The starting design is an 81-residue minibinder of three helices that lays its third helix across an archaeal acyl dehydratase. All structures here are predicted, and every verdict on binding is computed from them rather than measured.

Target sequence: MSVVEVGDTAMIETELTQEDIETFAALSGDSNPLHLDEEYAATTRFDGRIAHGILTASVISAAMTELPGSAIYLRQDLRFENPVYPGDIVRGEVEVVSREGEDRFRVDTKAFIIEDDERTTRVINGEGEILSIADDIS

Starting design: SMSPEEQEALFRKIKSRAEANGIELSPEAQSVLRQAIRVLNEHPDAQVEKFRGEAGLEAFIAMHFFPPVRKDRERRRAAAQ

Co-folded model of the target and the binder:
Amino acid sequence: MSVVEVGDTAMIETELTQEDIETFAALSGDSNPLHLDEEYAATTRFDGRIAHGILTASVISAAMTELPGSAIYLRQDLRFENPVYPGDIVRGEVEVVSREGEDRFRVDTKAFIIEDDERTTRVINGEGEILSIADDIS
Amino acid sequence: SMSPEEQEALFRKIKSRAEANGIELSPEAQSVLRQAIRVLNEHPDAQVEKFRGEAGLEAFIAMHFFPPVRKDRERRRAAAQ
């Protein structure tokens, strides 16, 4: 099967739940009370628990898996522009924008809050560099 | 680059954390994790040293490991209904 080509796009929408946040905290060891402790989080400028910024980026990674071939990140630059709250629907969007080497590609990566099936708030603006590896055809 | 022993240690660290929290990894999720570790270790452009610190581990888990973990959980939830 093929690998990516410049111009390829993909997207994934998912609800980012408090269960997801708790699971990620357990896996990563990042148990900052901003993500886990509602009473503490209510005292912050966010007025409630928010997802780890890097956890929100996982929706971009999920979208990446919808591209042809297998994508392995070499680099990911992220700007966290707005918070994500438990229950938000997040859409990760990826676009292959240039070939950087024989199997290396630069990818524009963005994430948005979705309300009523429409993008509203951009929460991540970023850029990745990936290895695109042909899937085993067997 | 990581030695075979270091690669296995990283895999087991993540797997053990998942299991300690009641998350059983499917064979597919384990395969994805192993492939990610191997590819990053074998490619000269990969910045594998960043995955040895705790901040790098967090990013690795979010980008490479959490999507299949989430997918496995949704499959189990759907099957239980």

On binder helix 3, Ile61, Ala62, Phe65, Phe66 and Val69 cover a largely hydrophobic, helical patch of the target that includes Phe24, Leu27, Ile54 and Leu55. Further along, Arg73 and Arg77 form salt bridges with an acidic spot made by target Glu19 and Asp20. From helix 1, Arg17 hydrogen-bonds to the target backbone at Leu27 and Ser28, while helix 2 rests against Ile72 on a target strand. Each mutant is made from and compared with the best design so far, called the reference.

The first mutant changes alanine 62 to isoleucine, and if tested it should come out about level with the reference. The alanine touches target Phe24 and Ile54, whereas the isoleucine meets Phe24, Leu27 and Ser28 in a shifted pose. Binder Met63 and Phe66 gain contacts, but Arg17 loses a hydrogen bond and Asp45 a salt bridge, so gains and losses appear to cancel.

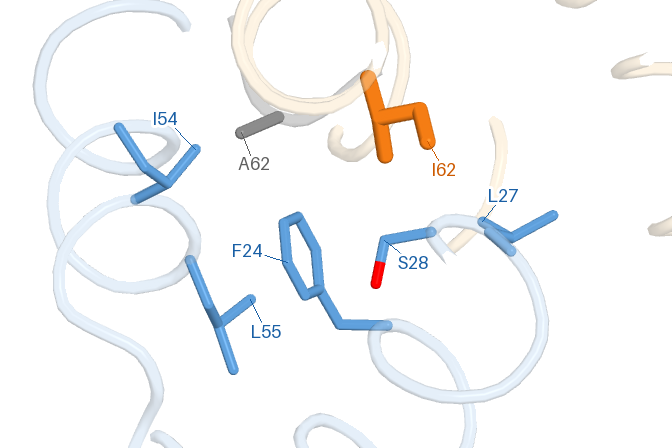
Alanine 62 to isoleucine, with the old side chain gray, the new one orange and target Phe24, Leu27, Ser28, Ile54 and Leu55 blue. Throughout, dashed lines are the polar contacts of just the one model drawn; only those that persist from model to model count as bonds in the text.

With histidine 43 to tyrosine, phenylalanine 60 to tryptophan and phenylalanine 65 to leucine, predicted engagement of the target intensifies greatly. Loop position 43 trades target Leu131 for a light touch on Leu74. In helix 3, position 60 still has no steady contact, and Leu65 keeps a hydrophobic side chain against target Leu27. Binder Arg17 also gains a hydrogen bond to the backbone of target Ala26. No single mutation can be credited, and all three pass into the new reference.

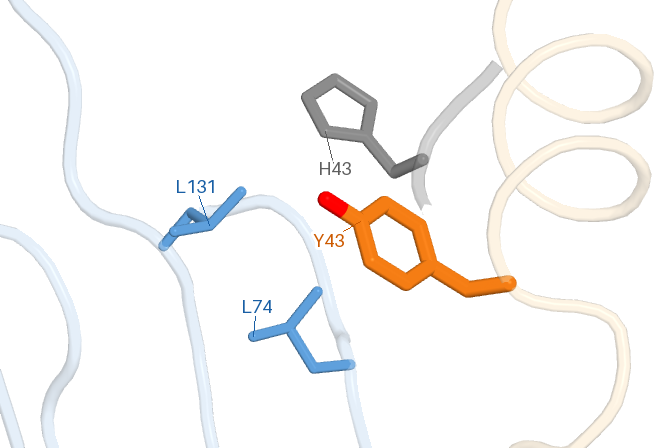
Histidine 43 to tyrosine near target Leu74 and Leu131, with the old binder laid onto the new pose.

Changing arginine 17 to valine is expected to reduce affinity sharply. The arginine reaches from helix 1 to hydrogen-bond with the backbone of target Ala26, Leu27 and Ser28, while valine only grazes the first two. A short side chain with no hydrogen-bond donor cannot replace those bonds, which probably explains the loss.

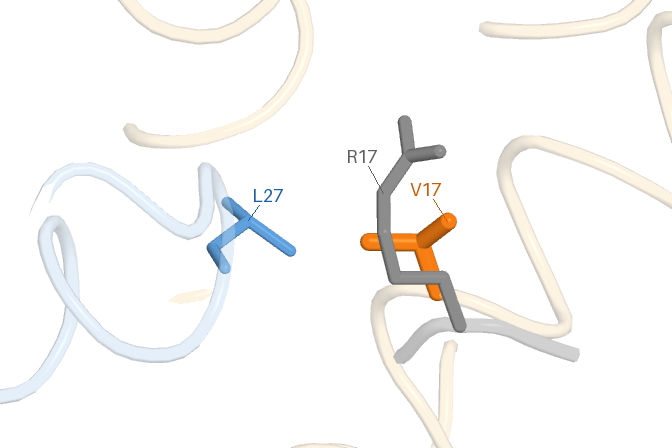
Arginine 17 to valine beside target Leu27, with the old binder laid onto the new pose.

Under asparagine 21 to tryptophan and methionine 63 to phenylalanine, predicted affinity goes down. In helix 1, Trp21 keeps the contact with target Ala26 and adds Leu36. In helix 3, Phe63 spreads onto target Ile54, Ala57 and Ser58, but the backbone hydrogen bond to Ser61 disappears. Broader contact by larger rings does not help here, though the cost cannot be assigned to either mutation.

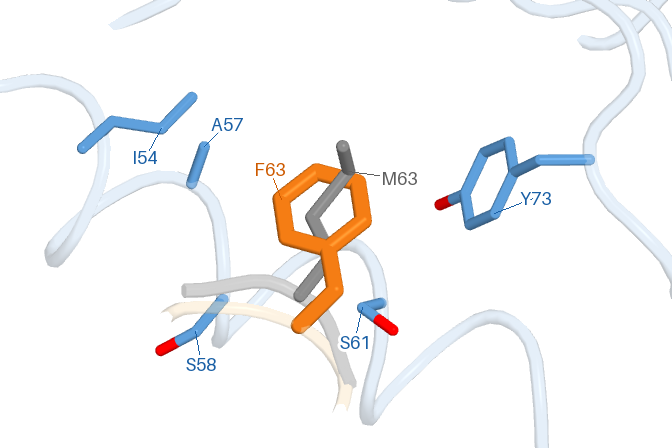
Methionine 63 to phenylalanine among target Ile54, Ala57, Ser58, Ser61 and Tyr73.

If isoleucine 61 to asparagine is tested, it should come out far behind the reference. The isoleucine lies against target Phe24, Leu27 and Ser28, and the mutant cannot be placed on the target with confidence. A polar amide is presumably a poor substitute for hydrocarbon on this oily surface.

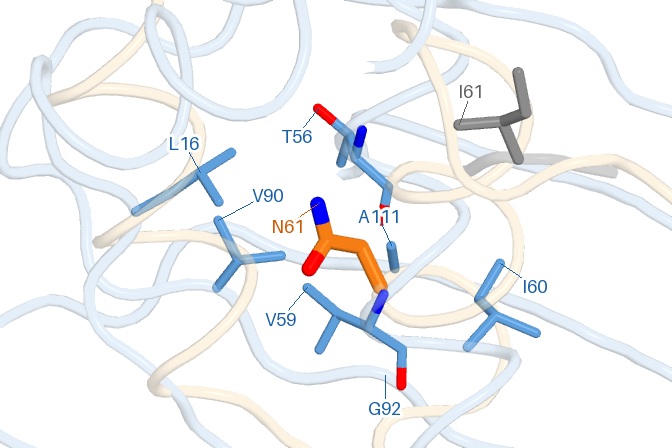
Isoleucine 61 to asparagine, laid onto the reference pose, with target residues including Leu16, Thr56, Val59 and Ile60.

For alanine 62 to asparagine, modelled engagement wanes severely. The methyl group facing target Phe24 and Ile54 becomes an amide, and no reliable binding mode emerges. Since isoleucine is tolerated at this position, polarity is a likelier cause than size.

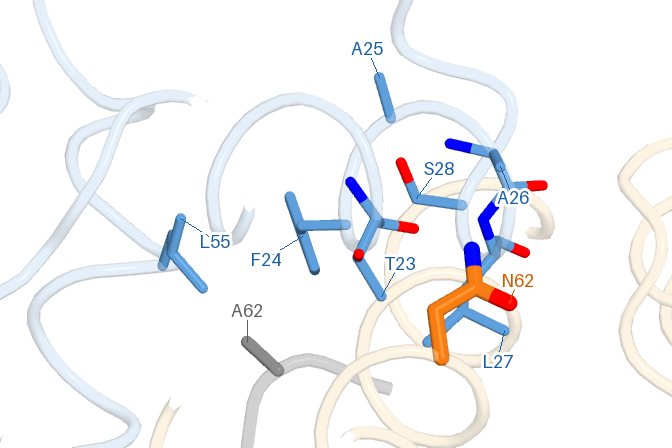
Alanine 62 to asparagine, laid onto the reference pose, with target Thr23 through Ser28 and Leu55.

Incorporating alanine 62 to valine, arginine 70 to lysine and arginine 76 to lysine is predicted to reduce affinity greatly. All three lie in helix 3, and the mutant's placement is uncertain. In the reference, Arg70 hydrogen-bonds to target Thr14 and the Glu15 backbone and pairs with Asp20, while Arg76 has no steady partner. Lysine keeps the charge but may not sustain that network. Valine, a poor helix former, could also contribute, although the tolerance of isoleucine makes it a weaker suspect.

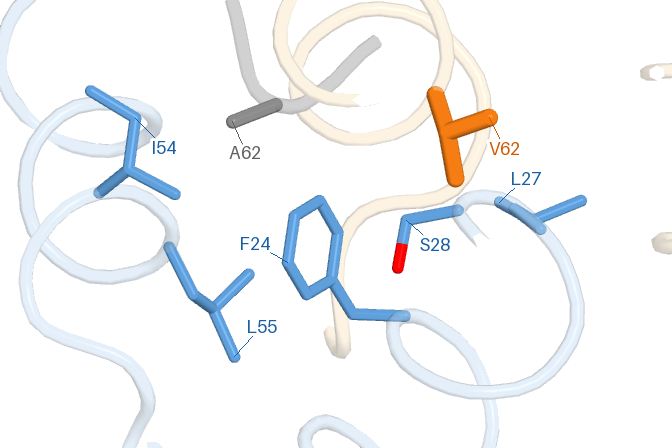
Alanine 62 to valine, laid onto the reference pose, with target Phe24, Leu27, Ser28, Ile54 and Leu55.

Under arginine 17 to methionine, alanine 46 to tyrosine and valine 69 to tryptophan, computed affinity drops steeply. There is no dependable pose to inspect. Methionine cannot make the arginine's hydrogen bonds to the target backbone, echoing the valine mutant at position 17. Bulky rings may also fit badly where loop residue Ala46 brushes target Leu74 and Val69 meets target Leu27.

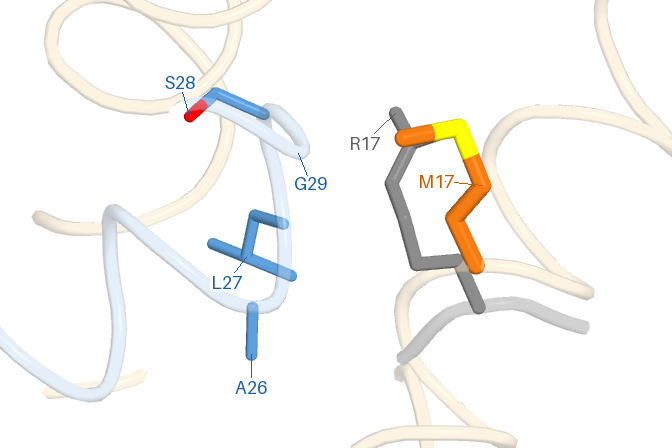
Arginine 17 to methionine, laid onto the reference pose, with target Ala26 through Gly29.

A mutant with glutamate 49 to tryptophan and phenylalanine 66 to valine should, if tested, finish far behind the reference. Its position on the target is unresolved. Loop residue Glu49 has no steady contact to lose, but the Phe66 ring nestles among target Asp20, Thr23, Phe24, Leu27, Leu55 and Ser58. Valine probably leaves much of that site empty, though its effect is not isolated.

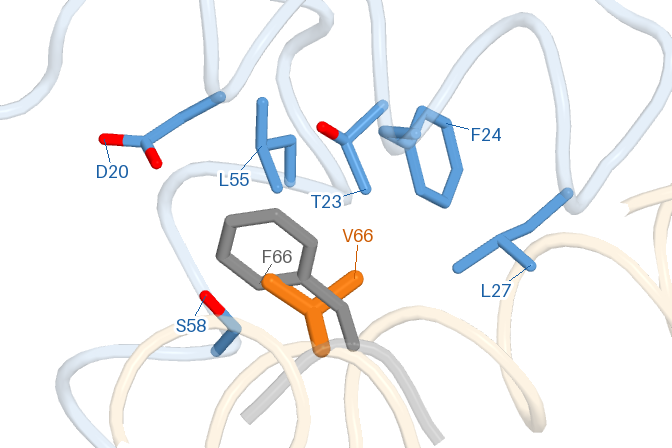
Phenylalanine 66 to valine among target Asp20, Thr23, Phe24, Leu27, Leu55 and Ser58.

With isoleucine 23 to serine and alanine 46 to tyrosine, both in loops, predicted engagement weakens greatly. Position 23 gives up target Thr23 for a glancing contact with Ala26, and position 46 loses its slight contact with Leu74. Binder Arg17 also loses its bonds to the backbone of target Ala26 and Leu27. The isoleucine may help hold that arginine in place, but the tyrosine could share the blame.

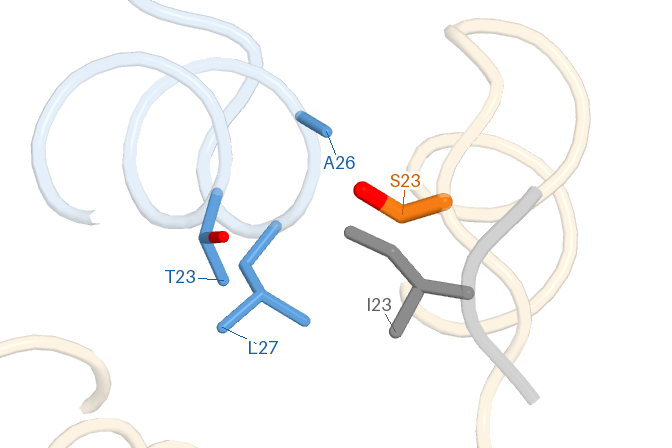
Isoleucine 23 to serine beside target Thr23, Ala26 and Leu27.

Introducing asparagine 21 to glycine, isoleucine 23 to valine and phenylalanine 66 to aspartate is expected to lower affinity sharply. No trustworthy complex results. The first two mutations trim side chains that touch target Ala26 and Thr23. The third would put a negative charge in a mostly hydrophobic site beside target Asp20, plausibly the most damaging change.

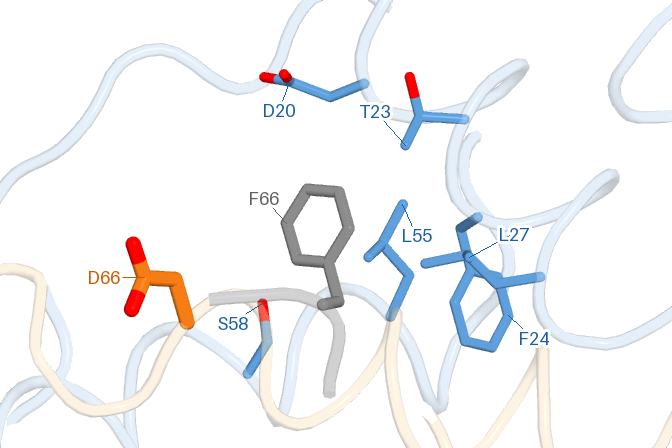
Phenylalanine 66 to aspartate, laid onto the reference pose, with target residues including Asp20, Phe24, Leu27 and Leu55.

Under isoleucine 61 to histidine and histidine 64 to tryptophan, modelled affinity falls a long way. The binding mode is again uncertain. His64 only skims target Tyr73, whereas Ile61 sits on target Phe24 and Leu27. As with asparagine, a more polar residue at position 61 may be responsible, although the tryptophan's bulk cannot be excluded.

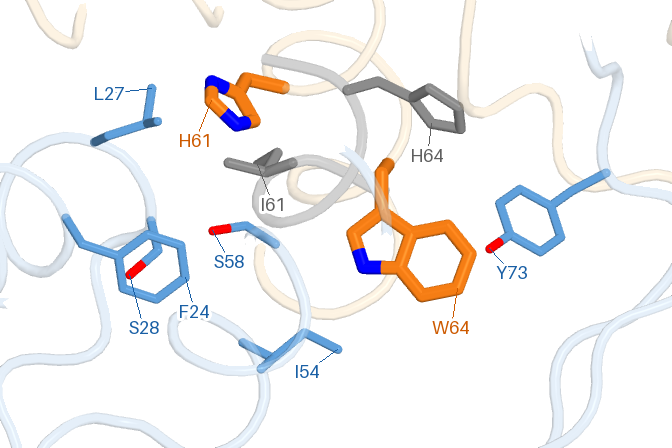
Isoleucine 61 to histidine and histidine 64 to tryptophan, with target residues including Phe24, Leu27 and Tyr73.

If leucine 33 to methionine is tested, it should come out far ahead of the reference. This helix 2 position makes no steady target contact before or after. Elsewhere, binder Phe51 reaches target Ile54, binder Ala62 gains Leu27 and Ser28, and binder Glu58 no longer sits near the like charge of target Asp30. The flexible methionine may act indirectly by adjusting how the binder's helices fit together. This mutant becomes the reference.

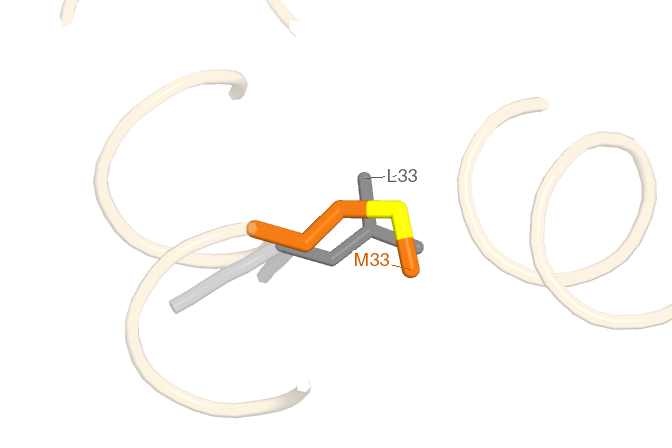
Leucine 33 to methionine, with no target residue close enough to be drawn.

For valine 48 to threonine with alanine 62 to aspartate, computed engagement fades drastically. The mutant has no convincing placement. Loop residue Val48 lacks a steady partner in the reference, but Ala62 lies against target Phe24, Leu27 and Ser28. Burying a carboxylate there is probably costly, in line with the asparagine result at this position.

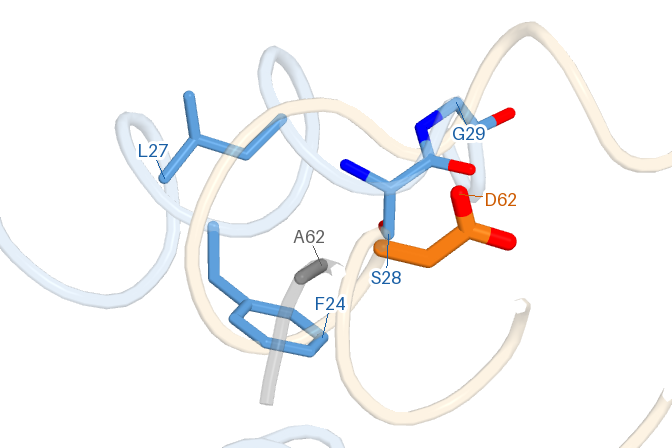
Alanine 62 to aspartate, laid onto the reference pose, with target Phe24, Leu27, Ser28 and Gly29.

Changing lysine 50 to glutamate is predicted to reduce affinity greatly. Neither side chain at this loop position steadily contacts the target, yet the pose shifts. Binder Arg17 loses its bond to the target Ala26 backbone, and binder Tyr43 leaves target Leu74. The contacts do not explain why the charge reversal has this effect.

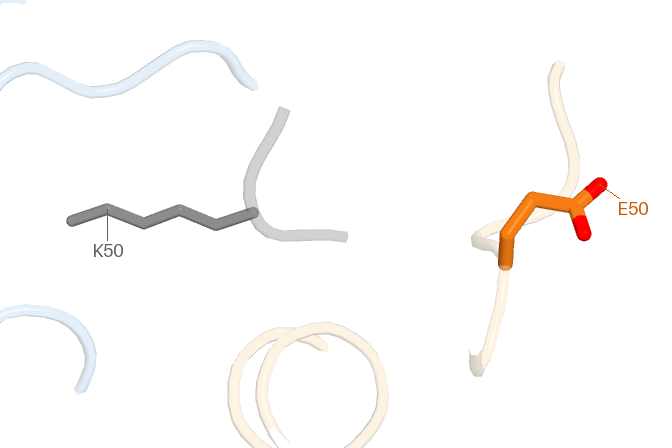
Lysine 50 to glutamate, with the old binder laid onto the new pose and no target residue near enough to draw.

Under lysine 50 to glutamate together with leucine 57 to glutamine, predicted affinity goes up. Glu50 now lightly touches target Leu78, and binder Arg73 gains a hydrogen bond to target Thr23, while position 57 in helix 3 remains without a steady contact. Because Glu50 alone fares so poorly, Gln57 makes the difference in this background, by a route the contacts do not reveal. Both mutations enter the reference.

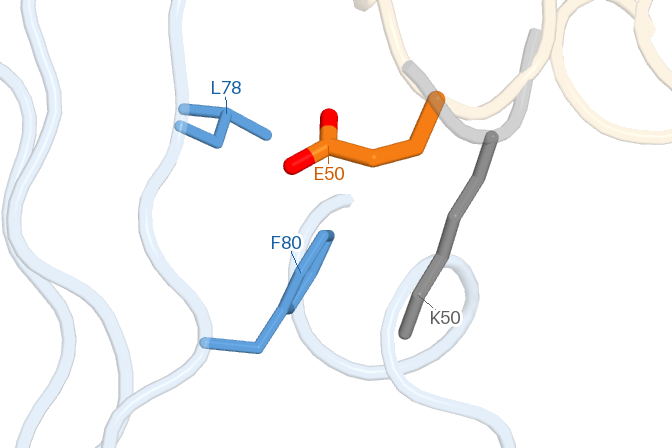
Lysine 50 to glutamate near target Leu78 and Phe80.

If aspartate 45 to proline and glutamate 50 to isoleucine are tested together, they should come out far behind the reference. Position 45 loses light contacts with target Leu74, Arg75 and Gln76, and position 50 loses Leu78. The pose shifts, and binder Arg73 no longer bonds to target Thr23. Proline may constrain the loop unfavorably, but the two effects cannot be separated.

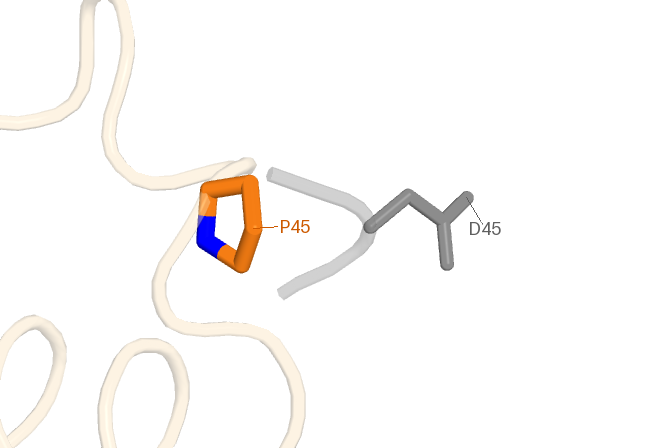
Aspartate 45 to proline, with the old binder laid onto the new pose and no target residue near enough to draw.

The best design overall carries Met33, Tyr43, Glu50, Gln57, Trp60 and Leu65. It is predicted to bind far better than the starting design, and its interface is modelled with confidence.

Final design: SMSPEEQEALFRKIKSRAEANGIELSPEAQSVMRQAIRVLNEYPDAQVEEFRGEAGQEAWIAMHLFPPVRKDRERRRAAAQ

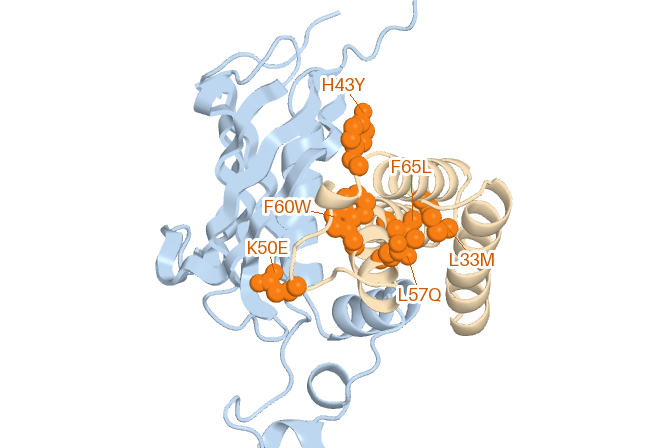
The final complex, with the target pale blue, the binder pale orange and side chains that differ from the start as orange spheres.

The predictions favor a binder that covers target Phe24 and Leu27 with a nonpolar helical face: a large aromatic at position 66, alanine at 62 (where isoleucine is tolerated in the starting design), and aliphatic side chains at 65 and 69. Binder Ile23 flanks this patch, and Met63 extends it toward target Ile54. Isoleucine is also preferred at 61, although it is not among the final design's direct contacts.

Around this center, the models favor arginines. Binder Arg17 bonds to the target backbone at Ala26 and Leu27, while Arg70, Arg73 and Arg77 engage the acidic spot at target Glu19 and Asp20. Along the target's strands, binder Tyr43, Val48 and Phe51 supply hydrophobic contact, and Trp60 hydrogen-bonds to target Gln76. Away from the interface, Met33 is favored, and Glu50 only alongside Gln57. The changes to avoid, some seen only in combination, are polar or charged residues at 61, 62 or 66, a small side chain at 66, and the loss of arginine at 17 or 70.